# Reading a minibinder's interface with a BFN domain protein

The target is a BFN domain-containing protein from an unclassified Candidatus Omnitrophota bacterium: MKLTKIYSLIFIPPLAQYVVTLEEADGSRLIPIWIGISEGASIAMVLEGEKFKRPLTHDLTVNLIKALGGSLEKIIISDLKENAYYATLILKQGERSLEIDSRPSDAIALAVRTGAPIFVEEKVLALCPVINKPISEDEVKNFEKEIENLRPEDFFKKLDESPPQEGLE

The starting binder has 78 residues in three helices: SKKKVFNELKASNFGTEEFQRRKKDLEESRRFLEEELKKDPGSKELQKNLKEVKKKIRKAEMLIERMYKFLEDFLESQ

Structure prediction before any mutation:
Amino acid sequence: MKLTKIYSLIFIPPLAQYVVTLEEADGSRLIPIWIGISEGASIAMVLEGEKFKRPLTHDLTVNLIKALGGSLEKIIISDLKENAYYATLILKQGERSLEIDSRPSDAIALAVRTGAPIFVEEKVLALCPVINKPISEDEVKNFEKEIENLRPEDFFKKLDESPPQEGLE
Amino acid sequence: SKKKVFNELKASNFGTEEFQRRKKDLEESRRFLEEELKKDPGSKELQKNLKEVKKKIRKAEMLIERMYKFLEDFLESQ
Repeated sequence: MKLTKIYSLIFIPPLAQYVVTLEEADGSRLIPIWIGISEGASIAMVLEGEKFKRPLTHDLTVNLIKALGGSLEKIIISDLKENAYYATLILKQGERSLEIDSRPSDAIALAVRTGAPIFVEEKVLALCPVINKPISEDEVKNFEKEIENLRPEDFFKKLDESPPQEGLE
Repeated sequence: SKKKVFNELKASNFGTEEFQRRKKDLEESRRFLEEELKKDPGSKELQKNLKEVKKKIRKAEMLIERMYKFLEDFLESQ
């Protein structure tokens, strides 16, 4: 199995669905997984750093695992059959190792909350369409660096009408 | 259709929002520099800055188009 990370999470309004895209840690291959609106919103909340005063279902699930003395060791996108992805949660409880069937959306929602690694089985990778990244992380970083001194306020400095710079202090 | 879905996503700047924001900031800088250049047409510094800003606007447009092509190809693969 191959280690992956979340490349993107995109809500597609006309379809009322999310697509979570996983990326191989050592490759350019992308694995798109269509997920429901509720589960996608749950993942999005974590990725955007939002917090709620009361726990969501996925937060409750993490708390229940902990309360029973367990931890989420990893998740595995374990199969692709008839255009449906399947996932497996790997839990540790003392010396026990437990495997629990899960939807990929729920497994990923738990992984982002716990920091558990996300793996994809080789047979799933062999069945996935090959999709390449449109813009590399380095290209994004280089572009941001190239424009960092070309903002409107950077030109206002020579005129008394310039807004405050950087918001120091 | 997938093409209809793509056209609606493109019209809403879906998937390109951050690059569109950066392009908008660059266009504001371009407009500012164009107005200042009217006040001082011979300024080599203003001319250089305007040229650089225009170059980065074109680069932002190129990156946005690559994102749209990716989105279109992705929807067709589904």

Binder helix 1 lies near the target's Ile12, Pro14 and Leu15. Helices 2 and 3 meet a hydrophobic stretch of the target running from Ile135 through Phe143, Ile147 and Leu150 to Phe155, edged by Glu139, Glu144 and Glu146. The end of helix 3 reaches the target strands carrying Val19 and Trp34.

Every structure and outcome here is computed, so each verdict comes from a prediction and none from an assay. Each step changes the binder and is compared with the reference, the best design so far.

## Helices 1 and 2

The first step is L9I+E28D. Binder Leu9 rests on the target's Ile12 and Pro14, and binder Glu28 on its Pro152. What is the call: keep, cut or indifferent?

Indifferent; predicted binding is flat, and the starting design remains the reference. Ile9 holds only the target's Ile12, and the shorter Asp28 just grazes Pro152, which binder Ser29 now touches. The trimmed contacts seem to matter little.

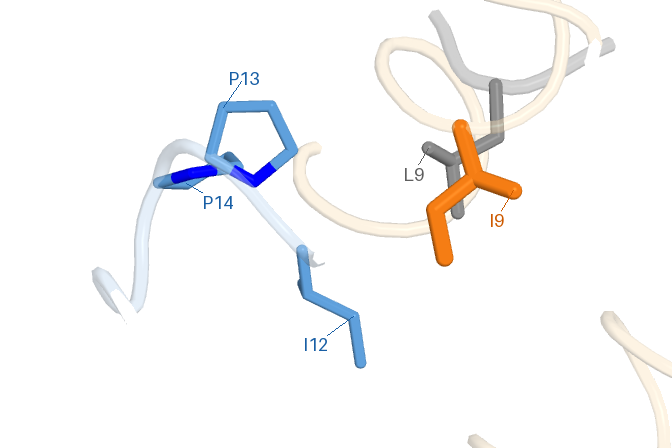
L9I beside target Ile12, Pro13 and Pro14, with the old side chain gray, the new one orange and target residues blue. In every panel, a dashed line is a polar contact in that particular model; a bond that most other predictions lack is treated as absent in the text.

Binder Arg22 lies against the target's Ile147 and forms a salt bridge with its Glu144, while binder Asn49 touches target Phe155. After R22M+N49Q, does predicted binding go down?

No, it stays about level, and the reference stands. Met22 contacts the target's Phe143, Glu144 and Ile147, and Gln49 still meets Phe155. Extra hydrophobic contact may offset the lost salt bridge.

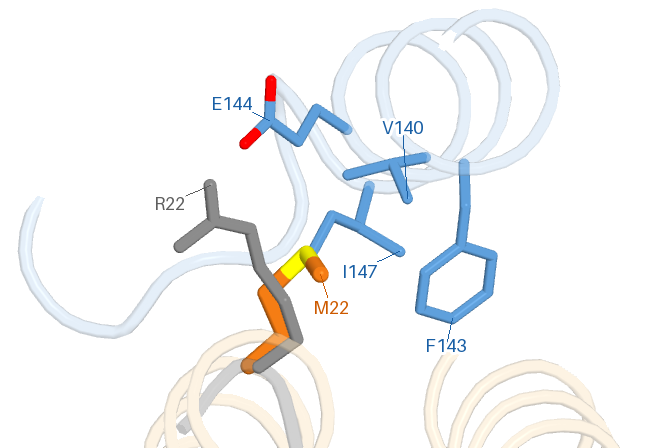
R22M with target Val140, Phe143, Glu144 and Ile147.

R22E+N49I alters the same binder residues, the arginine paired with target Glu144 and the asparagine on target Phe155. Is this variant predicted to bind more tightly?

No; predicted binding is far weaker, with no reliable placement on the target, and the variant is dropped. Glu22 would face a like charge in target Glu144, a plausible cause, though Ile49 may contribute.

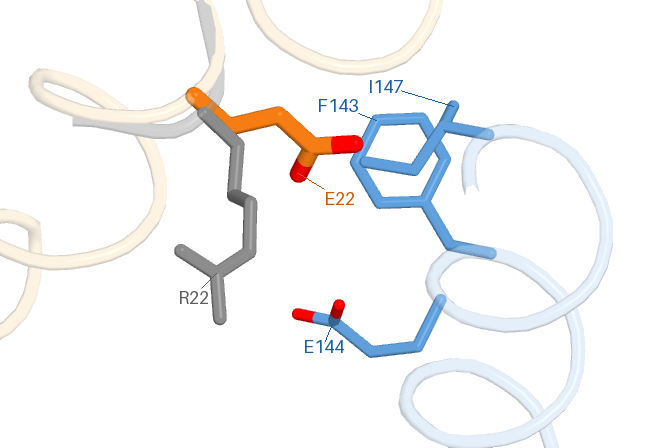
R22E overlaid on the reference pose, near target Phe143, Glu144 and Ile147.

## Helix 3 near the target's Ile135

Binder Leu63 sits on the target's Ile135 and Phe143, and binder Met67 on its Pro134 and Ile135. Is the L63F+M67E version expected to be a better binder?

Yes, it is the better binder in the prediction and becomes the reference. Phe63 spans the target's Ile135, Glu139 and Phe143, while Glu67 touches only Ile135. The broad ring probably covers this patch more fully, but the two changes share the credit.

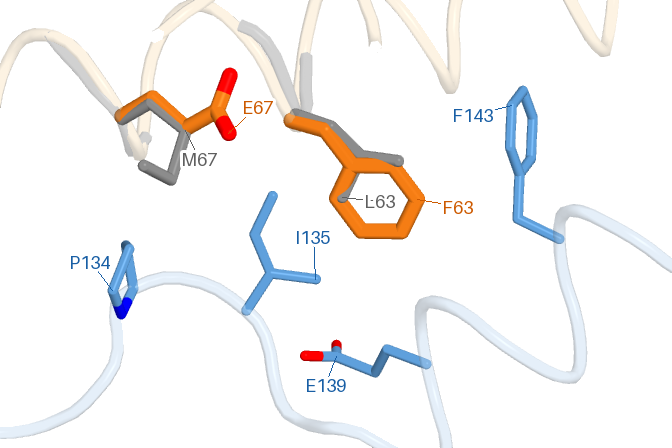
L63F+M67E with target Pro134, Ile135, Glu139 and Phe143.

F63M+E67M replaces that ring and the glutamate beside target Ile135. Could it be ordered with no expected loss of binding?

No, predicted binding drops, so Phe63 and Glu67 stay. Met63 keeps the target's Ile135 and Phe143 but misses Glu139, and Met67 regains Pro134. This is consistent with the pair's advantage coming from the ring, the glutamate or both.

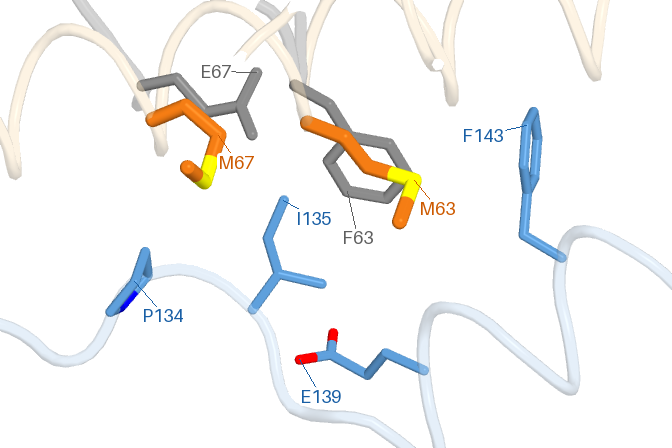
F63M+E67M with target Pro134, Ile135, Glu139 and Phe143.

Binder Lys59 touches the target's Phe143 and pairs with its Glu146. Binder Arg66 pairs with target Glu139 and hydrogen-bonds to the backbone of Pro134. Does K59I+R66W leave predicted binding better or worse?

Far worse, with no dependable model of the complex, and it is set aside. Removing two positive charges from an acidic edge is the likely problem, perhaps compounded by tryptophan's bulk.

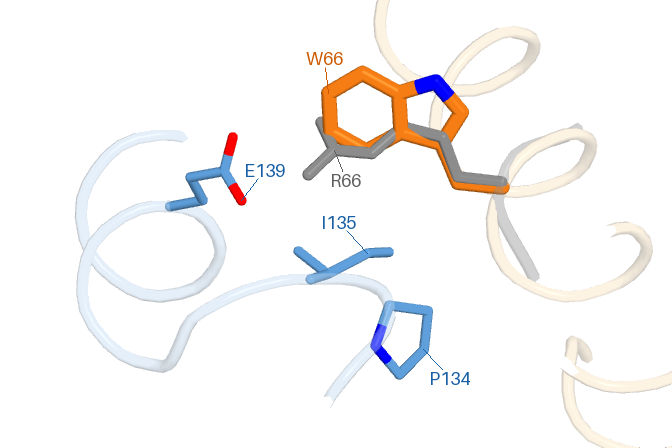
R66W overlaid on the reference pose, near target Pro134, Ile135 and Glu139.

## Around the target's Phe143 and Phe155

In F19L+L26W, the outgoing binder residues are Phe19, on the target's Ile135 and Phe143, and Leu26, on its Ile147. Keep, cut or indifferent?

Cut; predicted binding worsens sharply, and the binder finds no convincing position. Leu19 may underfill its space, or Trp26 may crowd the target helix. Preserving hydrophobicity does not guarantee a fit.

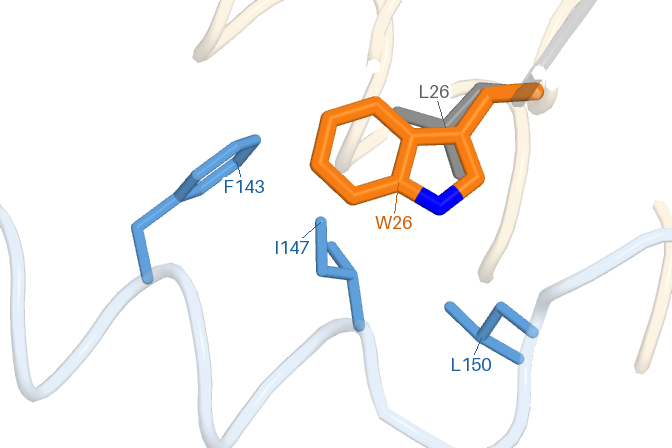
L26W overlaid on the reference pose, near target Phe143, Ile147 and Leu150.

F19W+F32M revisits binder Phe19 and also replaces binder Phe32, which lies on the target's Phe155 and Phe156. Does modelled binding fall?

No, it holds about level, and the reference is unchanged. Trp19 keeps the target's Ile135 and Phe143, and Met32 keeps both phenylalanines while adding Pro152. Position 19 appears to accept a larger ring, and position 32 a flexible hydrophobic chain.

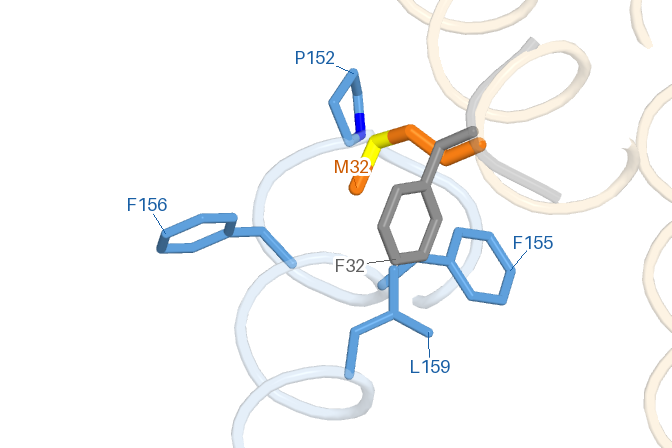
F32M with target Pro152, Phe155, Phe156 and Leu159.

Binder Glu8 leans on the target's Pro14, and binder Ala60 on its Phe143. Is E8R+A60R predicted to bind more tightly?

No; it is predicted to be much weaker, has no trustworthy pose and is discarded. Arginine may not fit where alanine meets target Phe143. Arg8 could also be repelled by the target's nearby Lys133.

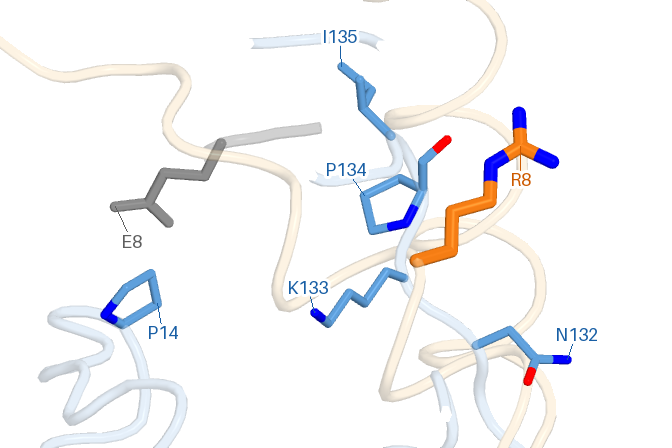
E8R overlaid on the reference pose, near target Pro14, Asn132, Lys133, Pro134 and Ile135.

Binder Arg22 now touches the target's Phe143 and Ile147 while pairing with Glu144, and binder Glu28 touches target Pro152. Does R22F+E28G make a better predicted binder?

No, a poorer one, so the reference stays. Phe22 contacts the target's Val140, Phe143, Glu144 and Ile147, while Gly28 makes no lasting contact. Methionine was tolerated at 22, so the lost salt bridge is an incomplete explanation. The rigid ring may fit less well, or glycine may loosen helix 2.

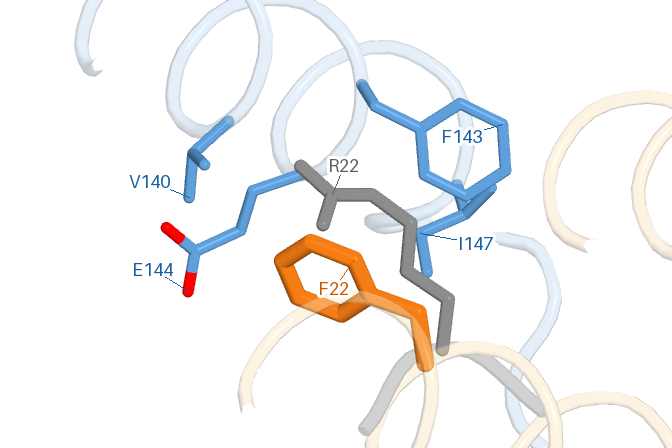
R22F with target Val140, Phe143, Glu144 and Ile147.

F63W+R66A replaces the binder's ring over target Ile135, Glu139 and Phe143, along with its arginine at target Pro134 and Glu139. Is it safe to order, going by predicted binding?

No, a steep drop is expected; the complex cannot be modelled reliably, and neither change is kept. Alanine cannot make Arg66's salt bridge or side-chain hydrogen bond, and Trp63 may be oversized. Both variants lacking Arg66 fare badly, though each carries a second change.

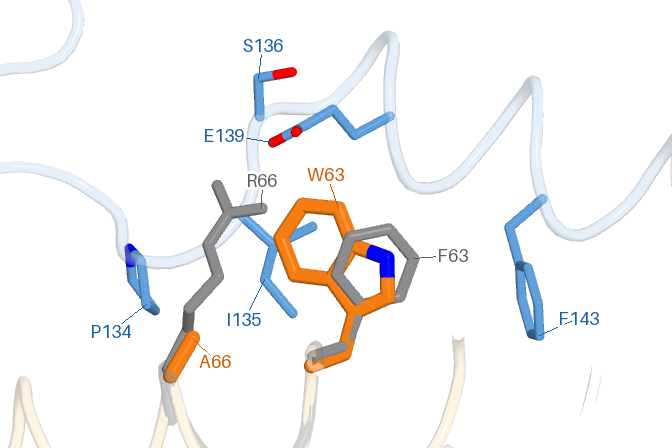
F63W+R66A overlaid on the reference pose, near target Pro134, Ile135, Ser136, Glu139 and Phe143.

R22N+V53N changes the binder arginine over target Phe143, Glu144 and Ile147, and the binder valine against target Leu150 and Phe155. Is predicted binding better or worse?

Much worse, without a credible pose, and the reference stands. Asparagine is short and polar, so it probably covers these hydrophobic surfaces poorly at either position.

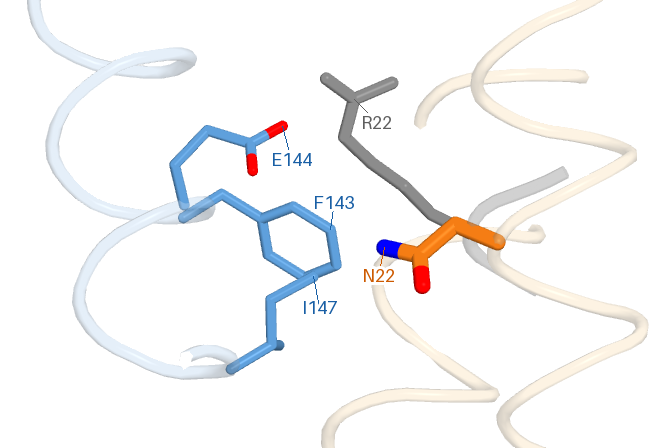
R22N overlaid on the reference pose, near target Phe143, Glu144 and Ile147.

## The target's strands and the binder's periphery

Binder Phe14, in a loop, touches the target's Ile10, while binder Asp40 has no regular target contact. What is the call on F14D+D40N?

Keep; predicted binding improves, making this the reference. Asp14 only brushes target Ser8, and Asn40 stays off the interface. Nearby, binder Lys10 and Ser12 gain backbone hydrogen bonds to the target's Phe11 and Leu9, respectively. Losing the ring may let this segment settle against the strand, although neither change is tested alone.

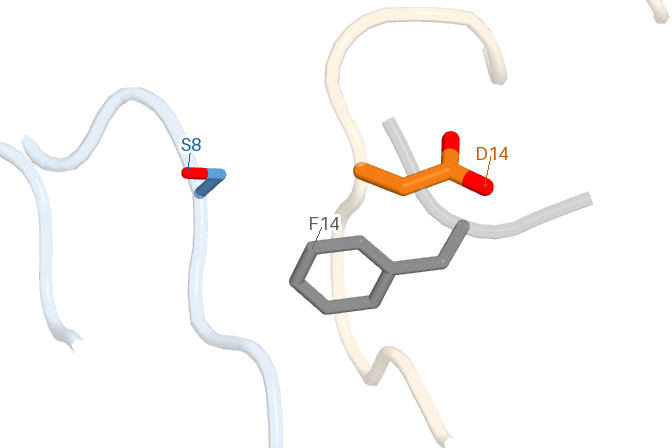
F14D near target Ser8, with the old binder overlaid on the new pose.

Besides that backbone bond, binder Ser12 touches the target's Ala44 and hydrogen-bonds to its Glu48. Binder Glu45 now makes no consistent contact. Does S12F+E45D lower predicted binding?

Yes, greatly, leaving no reliable pose, and it is rejected. Phenylalanine lacks serine's hydroxyl and may be too large here. That seems a likelier cause than Asp45, though the two are not separated.

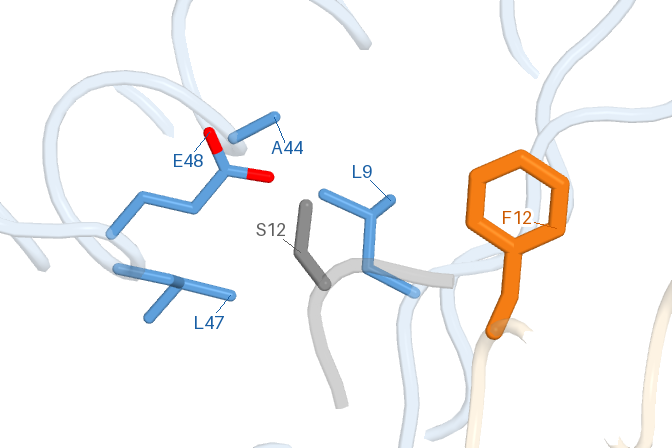
S12F overlaid on the reference pose, near target Leu9, Ala44, Leu47 and Glu48.

E45K+F74L changes that same binder glutamate and binder Phe74, which contacts the target's Val19, Pro32, Trp34 and Ile131. Is tighter binding predicted?

Yes, it is predicted to bind more tightly and becomes the reference. Leu74 touches only target Val19, and Lys45 has no stable partner. Binder Ser77 gains a hydrogen bond to target Trp34, while the backbone bonds from binder Lys10 and Ser12 disappear. The smaller leucine may let the helix end reseat, but the contacts do not clearly explain the gain.

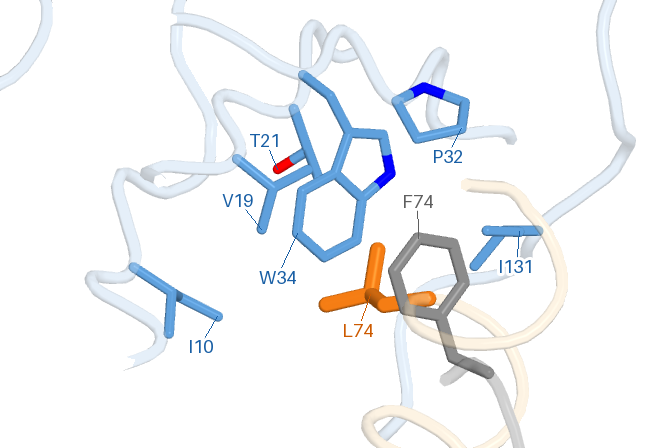
F74L with target Ile10, Val19, Thr21, Pro32, Trp34 and Ile131.

Binder Glu8 still touches the target's Pro14, and binder Phe19 its Ile135 and Phe143. Is E8Q+F19E a better binder by prediction?

No, it is predicted to be far poorer, cannot be placed with confidence and is dropped. Glu19 would put a negative charge on a hydrophobic patch near target Glu144. Gln8 may contribute too, since both variants replacing Glu8 fare badly.

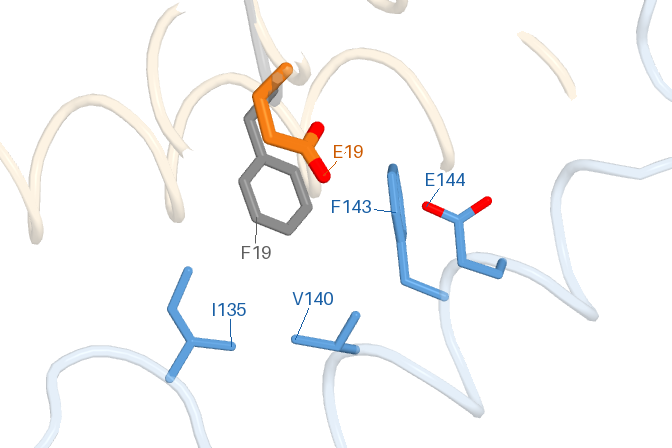
F19E overlaid on the reference pose, near target Ile135, Val140, Phe143 and Glu144.

## What the target wants from a binder

The best design carries F14D+D40N+E45K+L63F+M67E+F74L. Its modelled interface is confident, and it is predicted to bind far better than the start: SKKKVFNELKASNDGTEEFQRRKKDLEESRRFLEEELKKNPGSKKLQKNLKEVKKKIRKAEMFIEREYKFLEDLLESQ

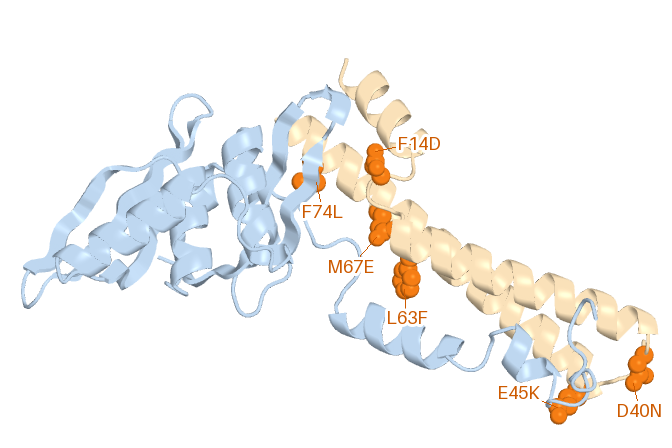
The final complex, with the target pale blue, the binder pale orange and side chains that differ from the start as orange spheres.

The predictions favor well-fitted hydrophobic cover along the target's Ile135, Phe143, Ile147, Leu150 and Phe155. On the binder, that means an aromatic ring at 19, phenylalanine at 63 (alongside Glu67), Leu26, Val53, a small residue at 60, and phenylalanine or methionine at 32. Position 22 suits a long, flexible chain such as arginine or methionine.

They also favor positive charges along the acidic edge, with binder Lys56 and Lys59 facing target Glu146 and binder Arg66 facing target Glu139. Near the target's strands, the preferred design keeps Glu8 and Ser12 and has the smaller Asp14 and Leu74 in place of phenylalanines.

The changes to avoid are acidic or short polar residues at binder positions 19, 22 and 53, extra bulk at 12, 26 and 60, tryptophan at 63, and loss of Arg66. Because every step pairs two changes, these single-position preferences remain inferences.